The nanobody covers one continuous patch of the target, a cupin type-2 domain-containing protein. Part of that patch is strand surface, where the hydrophobic side chains L56, I72, V90 and V92 lie near Y58 and the acidic D70. The rest is mostly loop: the charged run E31, E32, G33, K34 and R35, together with K54, E74, G115 and D116. The domain's sequence is as follows: METVELHPKGWGYEKWIVNTDEYCGKLLFFEEGKRCSWHYHKLKDETFYLQSGKMLLYYGDSDDLNLAKDRILEPGDKFHIYRGLRHQMVAVEPSELFEFSTQHFEDDSYRVIKGD

These effects were all computed, not measured: both the structures and the judgments of each interface came from prediction. Whether any of these proteins binds in reality is unknown.

In the starting nanobody, CDR1 and CDR2 lay over the strands. F33 packed against L56 and I72, and N52 hydrogen-bonded to Y58. CDR3 ran along the charged loop and reached V90 and V92. Residues in both chains are numbered sequentially, without antibody numbering gaps. The first parent sequence was: EVQLVESGGGLVQPGGSLRLSCAASGVTSRPIFMGWFRQAPGKGREFVATHNIINNVDRTNYADSVKGRFTISRDNAGNSVYLQMNSLRAEDTAVYYCLFLTYNPEDPDAYNVYWGQGTQVTVSS

Predicted starting complex, target first:
Amino acid sequence: METVELHPKGWGYEKWIVNTDEYCGKLLFFEEGKRCSWHYHKLKDETFYLQSGKMLLYYGDSDDLNLAKDRILEPGDKFHIYRGLRHQMVAVEPSELFEFSTQHFEDDSYRVIKGD
Amino acid sequence: EVQLVESGGGLVQPGGSLRLSCAASGVTSRPIFMGWFRQAPGKGREFVATHNIINNVDRTNYADSVKGRFTISRDNAGNSVYLQMNSLRAEDTAVYYCLFLTYNPEDPDAYNVYWGQGTQVTVSS
Repeated sequence: METVELHPKGWGYEKWIVNTDEYCGKLLFFEEGKRCSWHYHKLKDETFYLQSGKMLLYYGDSDDLNLAKDRILEPGDKFHIYRGLRHQMVAVEPSELFEFSTQHFEDDSYRVIKGD
Repeated sequence: EVQLVESGGGLVQPGGSLRLSCAASGVTSRPIFMGWFRQAPGKGREFVATHNIINNVDRTNYADSVKGRFTISRDNAGNSVYLQMNSLRAEDTAVYYCLFLTYNPEDPDAYNVYWGQGTQVTVSS
């Protein structure tokens, strides 16, 4: 039986469930009020699914966070993060977010504004 | 101490209108995001309307079930948020909560999250 890797983050933690050359799955836990970086990926195509909590998602096609659109994600919601889409999640409650994506690469995160 | 006080709830007939208010007191940091959420008996708290202030363009979002009937607004000072509810229906019956996010001077990489205590809206003939 394989063990899930746990990666602490400034905003909570990630559980790395699977990462193959065909697909990747992670569980992201955010503490209330915490946010990740405003960032995008060039290689990864991903879909978020909110399992629990409540998250404010900022997203847009430019580096300028002031131009970003925003949306509340509630349990059961999903949202497609296509390649190049800048995004940042903010937890308005403690939140569990699943990430389903193509393969994850460590050097594929382009941080425009650092998160926690 | 920051406190959010909702008001304007009550009993109203279907087709009627109510205006909810949420006043924040004790706020020392400017709000960056405001919203209204509601919780019907036996259900989770759900999104109703939001007003993003962090962007210089006033940007609002509405749940599909309330579009065209509800309008979110705020005062110029940004310490009060309002929900104008028109053409009310029985399914709008819920406790309505306001949400404020403010800048956090103790942790600039996080926001302060404040939820109000709720105000009851009942739509019944």

### Trial 1: L101I/D109S/V113A

Honestly, the L101I/D109S/V113A mutant looked like a step backward in the predictions, and a large one. All three mutations were in CDR3. In the parent sequence, L101 packed against the target's V92, V113 covered E32 and V92, and D109 sat against G115 and D116, with its negative charge close to that of D116. The mutant gave no reliable complex, so its contacts could not be compared. Trimming V113 to alanine probably left less hydrophobic surface for V92, but the three mutations cannot be separated. The parent sequence was kept.

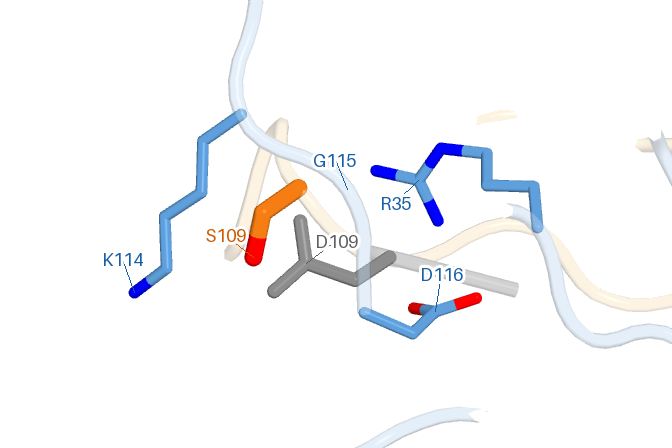
D109S in CDR3, with the old side chain in gray, the new one in orange and the target's R35, K114, G115 and D116 in blue. Only one of the repeated predictions is pictured each time, with dashes for its possible hydrogen bonds; only those that persist from model to model count as bonds in the text.

### Trial 2: F33Y/D107Q

Our model suggested that F33Y/D107Q strongly hinders recognition of the target. In CDR1, Y33 still packed against L56 and I72, as F33 had. In CDR3, D107 had formed a salt bridge with the target's K34, whereas Q107 made only slight contact with it. Glutamine carries no charge, so the lost charge pairing may have contributed. The tyrosine's added hydroxyl, close to a hydrophobic patch, cannot be ruled out either. The parent sequence was unchanged.

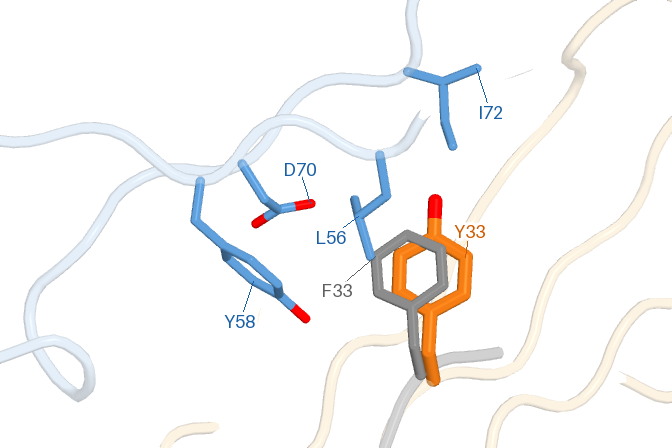
F33Y in CDR1, beside the target's L56, Y58, D70 and I72.

### Trial 3: I32F/Y103D/D109G

Predicted affinity for the I32F/Y103D/D109G variant went up. In CDR1, residue 32 touched the target's Y58 only lightly, both as isoleucine and as phenylalanine. In CDR3, residue 103 had no lasting contact before or after the change. The clearest difference was at residue 109: D109 had packed against G115 and D116, while G109 formed a backbone-to-backbone hydrogen bond with R35. N52, itself unchanged, also gained a hydrogen bond to D70. Removing a negative charge from beside D116 may have helped, although no single mutation was isolated. This mutant became the parent sequence.

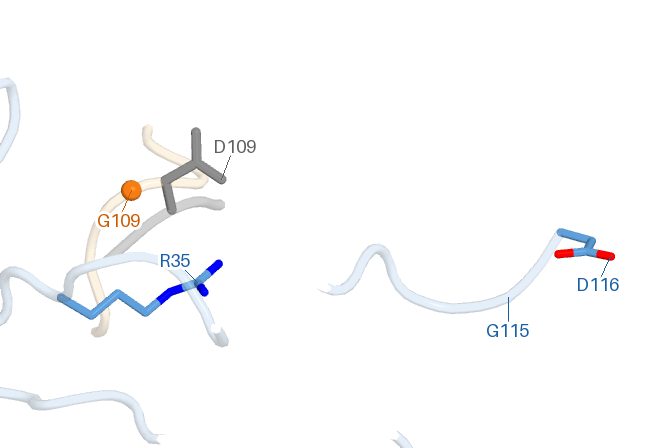
D109G in CDR3, near the target's R35, G115 and D116.

### Trial 4: N55G/Y111V

The thing to know about N55G/Y111V is that it was predicted to strengthen the interaction with the target. In CDR2, N55 had packed against N66, and G55 made only slight contact there. In CDR3, V111 kept the backbone pairing with G33 and packed against G33, R35 and V90. D103 now formed a salt bridge with R35. In exchange, D107 lost its salt bridge with K34, V113 lost its packing on E32, and W115 lost a hydrogen bond to the backbone of V92. A compact hydrophobic valine plausibly suits V90, but the two mutations were made together. The double mutant became the parent sequence.

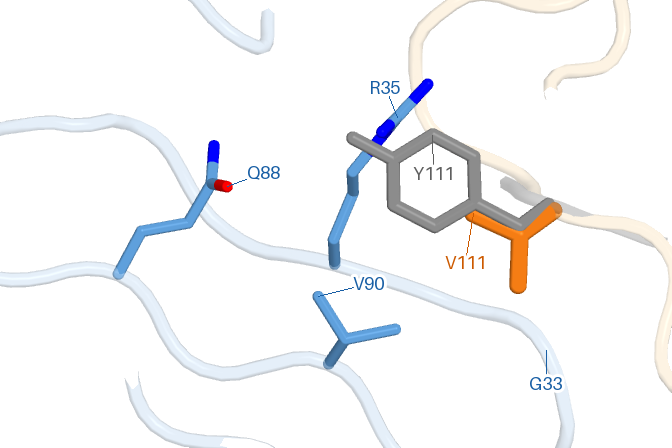
Y111V in CDR3, facing the target's G33, R35, Q88 and V90.

### Trial 5: N52T/V111P

Honestly, the N52T/V111P mutant looked like a large step backward in the predictions. In the parent sequence, N52 of CDR2 hydrogen-bonded to Y58 and packed against Y58 and D70, while V111 of CDR3 paired its backbone with that of G33. No dependable placement of the mutant on the target was obtained, so the fate of these contacts is unknown. Proline's ring limits backbone hydrogen bonding, which probably counts against it at position 111. The share due to N52T is unresolved. The parent sequence stood.

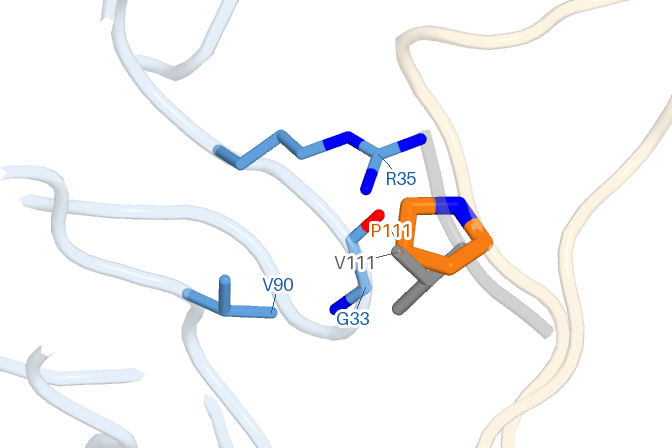
V111P laid onto the pose of the earlier design, with the target's G33, R35 and V90.

### Trial 6: A110L/V113R

Our model suggested that A110L/V113R strongly hinders recognition of the target. Both CDR3 mutations added contacts. L110 packed against G33 and K34, where A110 had only grazed the loop. R113 formed a salt bridge with E32, hydrogen-bonded to the backbone of V92 and packed against both residues. Elsewhere, F37 lost its packing on I72 and V111 lost its packing on G33. Those losses may have outweighed the gains, but the contacts do not fully explain so large a drop. The parent sequence was retained.

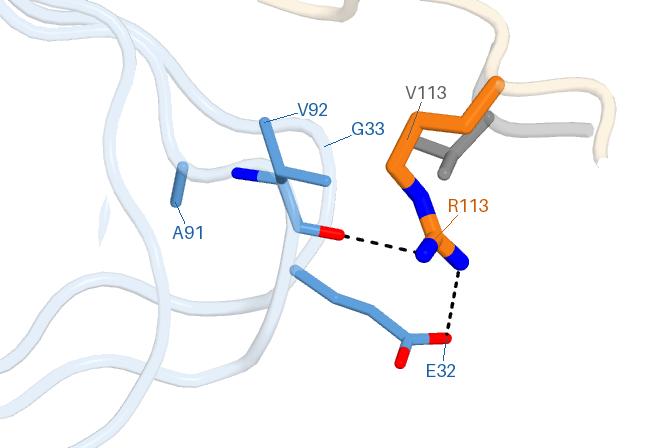
V113R in CDR3, with the target's E32, G33, A91 and V92.

### Trial 7: F33P/V57I/A110R

Predicted affinity for the F33P/V57I/A110R variant went down sharply. In CDR1, P33 kept its packing on L56 but lost I72. In CDR2, V57 had only brushed N66, and I57 had no lasting contact. In CDR3, R110 hydrogen-bonded to the backbone of E32 and packed against K34, although the two positive charges lay close together. T50 gained packing on I72, while N52 lost its packing on Y58. Replacing phenylalanine with the smaller proline probably cost hydrophobic contact, but the three mutations were not tested apart here. The parent sequence did not change.

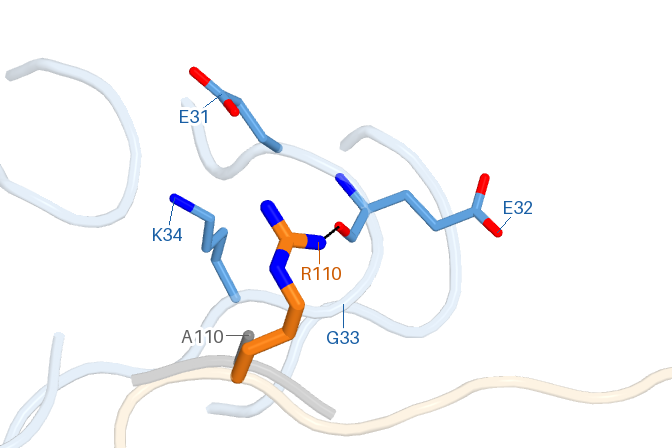
A110R in CDR3, beside the target's E31, E32, G33 and K34.

### Trial 8: D103N/V111P

The thing to know about D103N/V111P is that it was predicted to weaken the interaction with the target substantially. Both mutations were in CDR3. D103 had formed a salt bridge with R35, and V111 had paired its backbone with G33 while packing against G33, R35 and V90. The mutant's complex could not be modelled with confidence. Asparagine is uncharged and cannot form D103's salt bridge, and proline again restricts the backbone at 111. Either change, or both, could be responsible. The parent sequence remained in place.

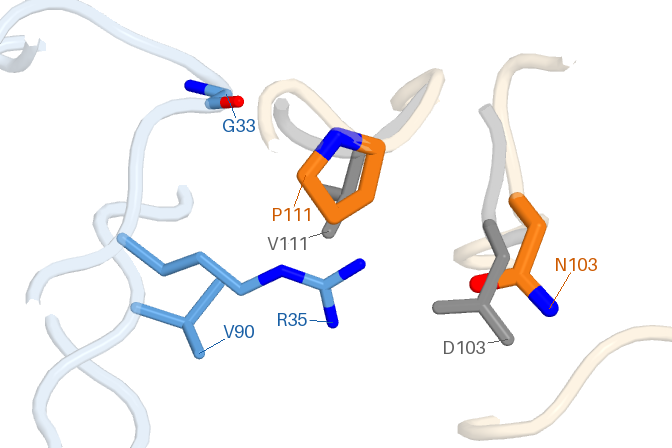
V111P and D103N laid onto the pose of the earlier design, with the target's G33, R35 and V90.

### Trial 9: I54L/A110R

Honestly, the I54L/A110R mutant looked like an improvement in the predictions. In CDR2, I54 had packed against Y58 and N66, and L54 kept only the Y58 contact. In CDR3, R110 replaced A110's light touches with a hydrogen bond to the backbone of E32 and packing on K34, despite the nearby like charge. V113 also gained packing on V92. Arginine's long, polar side chain probably suits this loop, though I54L may have contributed. R110 had made the same contacts alongside F33P and V57I, so the earlier drop probably owed more to those companions. This mutant became the parent sequence.

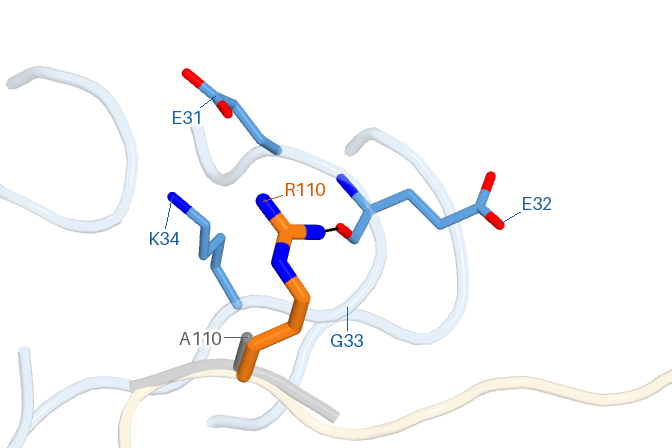
A110R in CDR3, in the I54L/A110R mutant, with the target's E31, E32, G33 and K34.

### Trial 10: F33Q/L101W

Our model suggested that F33Q/L101W strongly hinders recognition of the target. In CDR1, F33 packed against L56 and I72; in CDR3, L101 touched L56 only lightly. With both replaced, no trustworthy complex emerged, and the new contacts are unknown. Glutamine is polar and a poor match for the hydrophobic pair that F33 covered, which may explain part of the drop. The much bulkier tryptophan may explain the rest. The parent sequence was kept.

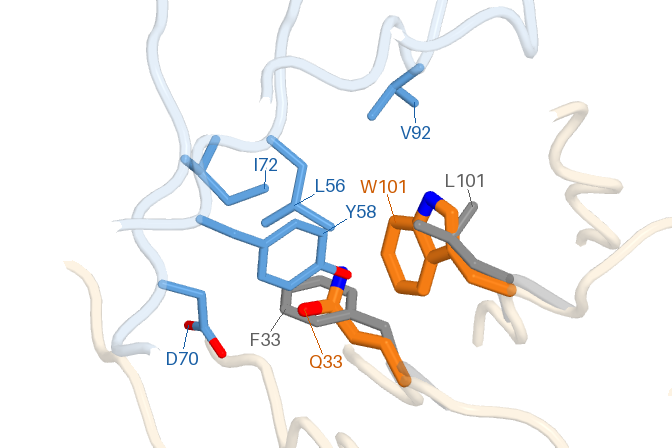
F33Q and L101W, with the target's L56, Y58, D70, I72 and V92.

### Trial 11: F32L/T50Y

Predicted affinity for the F32L/T50Y variant went down. F32 of CDR1 had come to pack against Y58, but L32 lost that contact and only grazed R35. In CDR2, Y50 gained a hydrogen bond to D70 and packing on I72, where T50 had made slight contact. L54 also regained N66, and R110 added G33. Against this, N61 lost its hydrogen bond to the backbone of D70, and V113 moved from V92 to E32. Losing the aromatic contact between F32 and Y58 may have mattered more than the gains. The parent sequence stayed as it was.

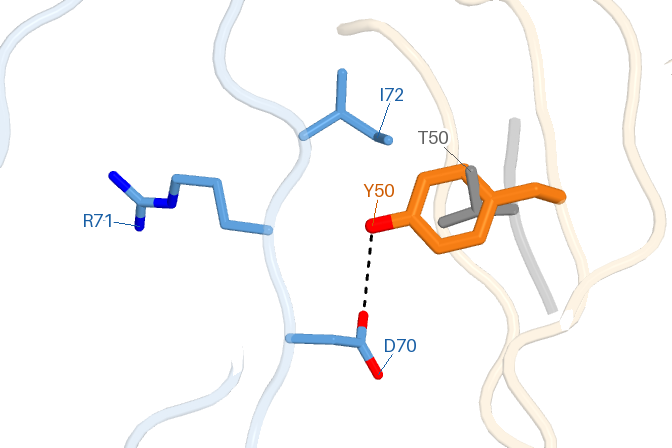
T50Y in CDR2, near the target's D70, R71 and I72.

### Trial 12: L101V/V111Y

The thing to know about L101V/V111Y is that it was predicted to weaken the interaction with the target substantially. Both mutations were in CDR3. V101 lightly touched V92, where L101 had lightly touched L56. Y111 kept the backbone pairing with G33, packed against R35 and V90, and added a hydrogen bond to R35. However, D103 lost its salt bridge with R35, and G109 lost its backbone pairing with the same residue. The larger tyrosine may have displaced these neighbors, although L101V was present too. The parent sequence was unchanged.

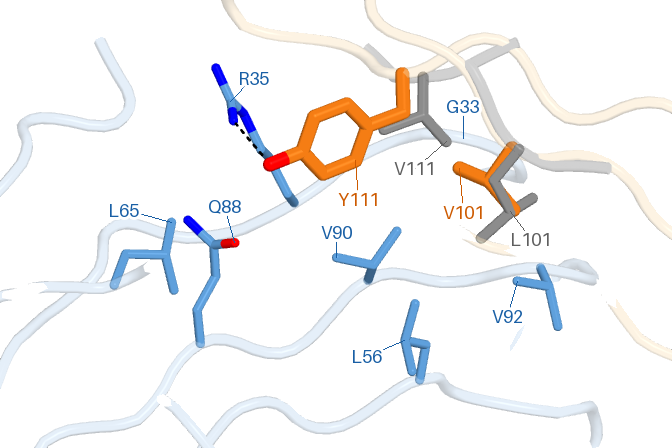
V111Y and L101V in CDR3, with the target's G33, R35, L56, L65, Q88, V90 and V92.

### Trial 13: F32Y/G55V

Honestly, the F32Y/G55V mutant looked like a step backward in the predictions. In CDR1, Y32 only skimmed R35 and Y58, whereas F32 had packed against Y58. In CDR2, V55 gained packing on N66, which G55 had merely approached. L101 gained packing on V92, but L99 and W115 both lost theirs. A hydrophobic valine is not an obvious partner for the polar N66, so that gain may have been worth little. The two mutations remain unseparated. The parent sequence was retained.

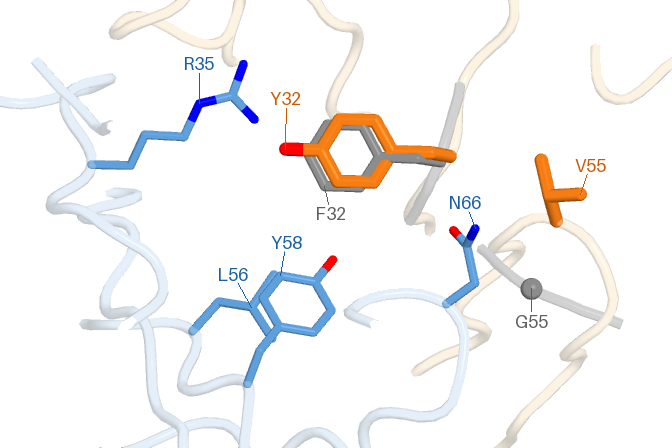
F32Y and G55V, with the target's R35, L56, Y58 and N66.

### Trial 14: N52K/L99F

Our model suggested that N52K/L99F strongly hinders recognition of the target. In CDR2, N52 hydrogen-bonded to both Y58 and D70 and packed against them; in CDR3, L99 packed against V92. The mutant could not be placed reliably on the target. Lysine's charge is opposite to that of D70, so charge alone would not predict a loss, and its greater length may be the difficulty. The larger phenylalanine at 99 may also have been at fault. The parent sequence stood.

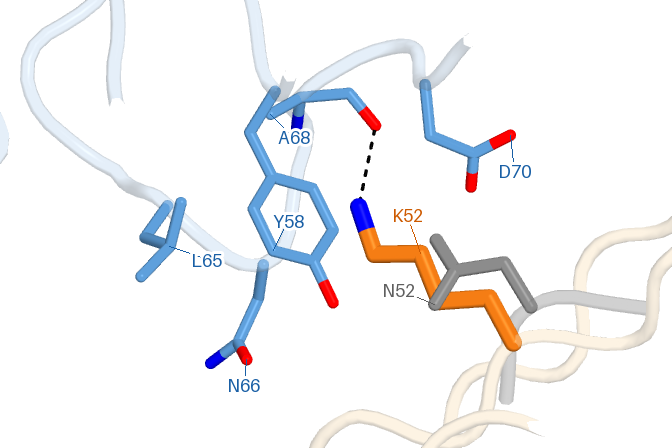
N52K in CDR2, with the target's Y58, L65, N66, A68 and D70.

### Trial 15: N52H/R110N

Predicted affinity for the N52H/R110N variant went down sharply. In CDR2, H52 kept its hydrogen bond to Y58 and its packing, but lost the hydrogen bond to D70. In CDR3, N110 hydrogen-bonded to K34 but lost the bond to the backbone of E32. L54, L101 and V113 gained packing, while F32 lost Y58, W115 lost V92, and N61 lost the backbone of D70. Asparagine is shorter than arginine, which may explain the lost E32 contact. The parent sequence did not change.

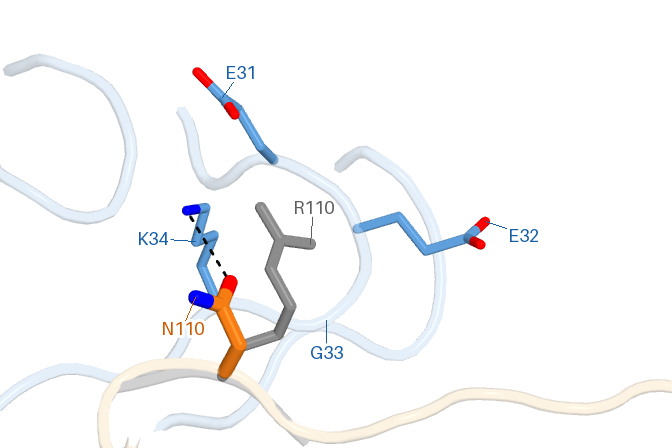
R110N in CDR3, beside the target's E31, E32, G33 and K34.

### The final design

The overall best was therefore the I54L/A110R mutant from trial 9, predicted to be far better than the starting nanobody. It differs from the start by I32F, I54L, N55G, Y103D, D109G, A110R and Y111V, and its interface was modelled with confidence. Its sequence is: EVQLVESGGGLVQPGGSLRLSCAASGVTSRPFFMGWFRQAPGKGREFVATHNILGNVDRTNYADSVKGRFTISRDNAGNSVYLQMNSLRAEDTAVYYCLFLTDNPEDPGRVNVYWGQGTQVTVSS

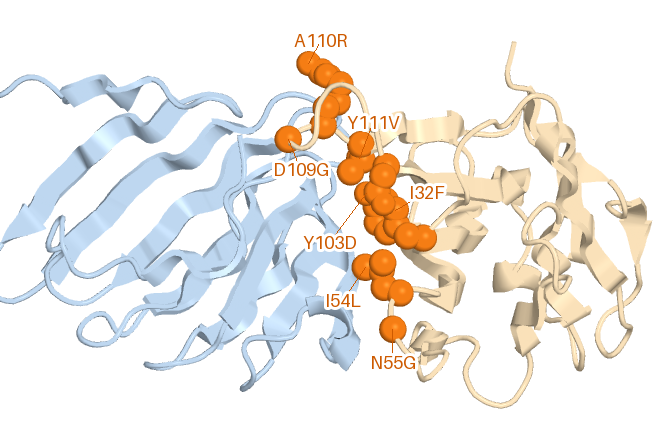
The whole final complex, with the target in pale blue, the binder in pale orange and the side chains that differ from the start as orange spheres.

### What this target wants from a binder

The predictions favor a hydrophobic core flanked by precise polar contacts. At position 33, phenylalanine covers L56 and I72; tyrosine, proline and glutamine all accompanied large drops. At 32, phenylalanine packs on Y58, and both leucine and tyrosine coincided with losses. At 52, asparagine serves Y58 and D70 together, and threonine, lysine and histidine all fared much worse in combination.

In CDR3, the predictions favor valine at 111, with its backbone paired to G33, and small hydrophobic contacts from L99 and V113 on V92. Aspartate at 103 and glycine at 109 both engage R35, while arginine at 110 reaches the backbone of E32. L101 makes little contact, yet every replacement came with a large drop that the contacts do not explain.

The patterns to avoid are proline at 111, polar or smaller residues at 33, and bulk that disturbs the contacts with R35. New contacts alone are a poor guide, since several mutants gained them and still fell. Nearly all of these lessons come from combined mutations, so they are best treated as leads for single-mutation tests.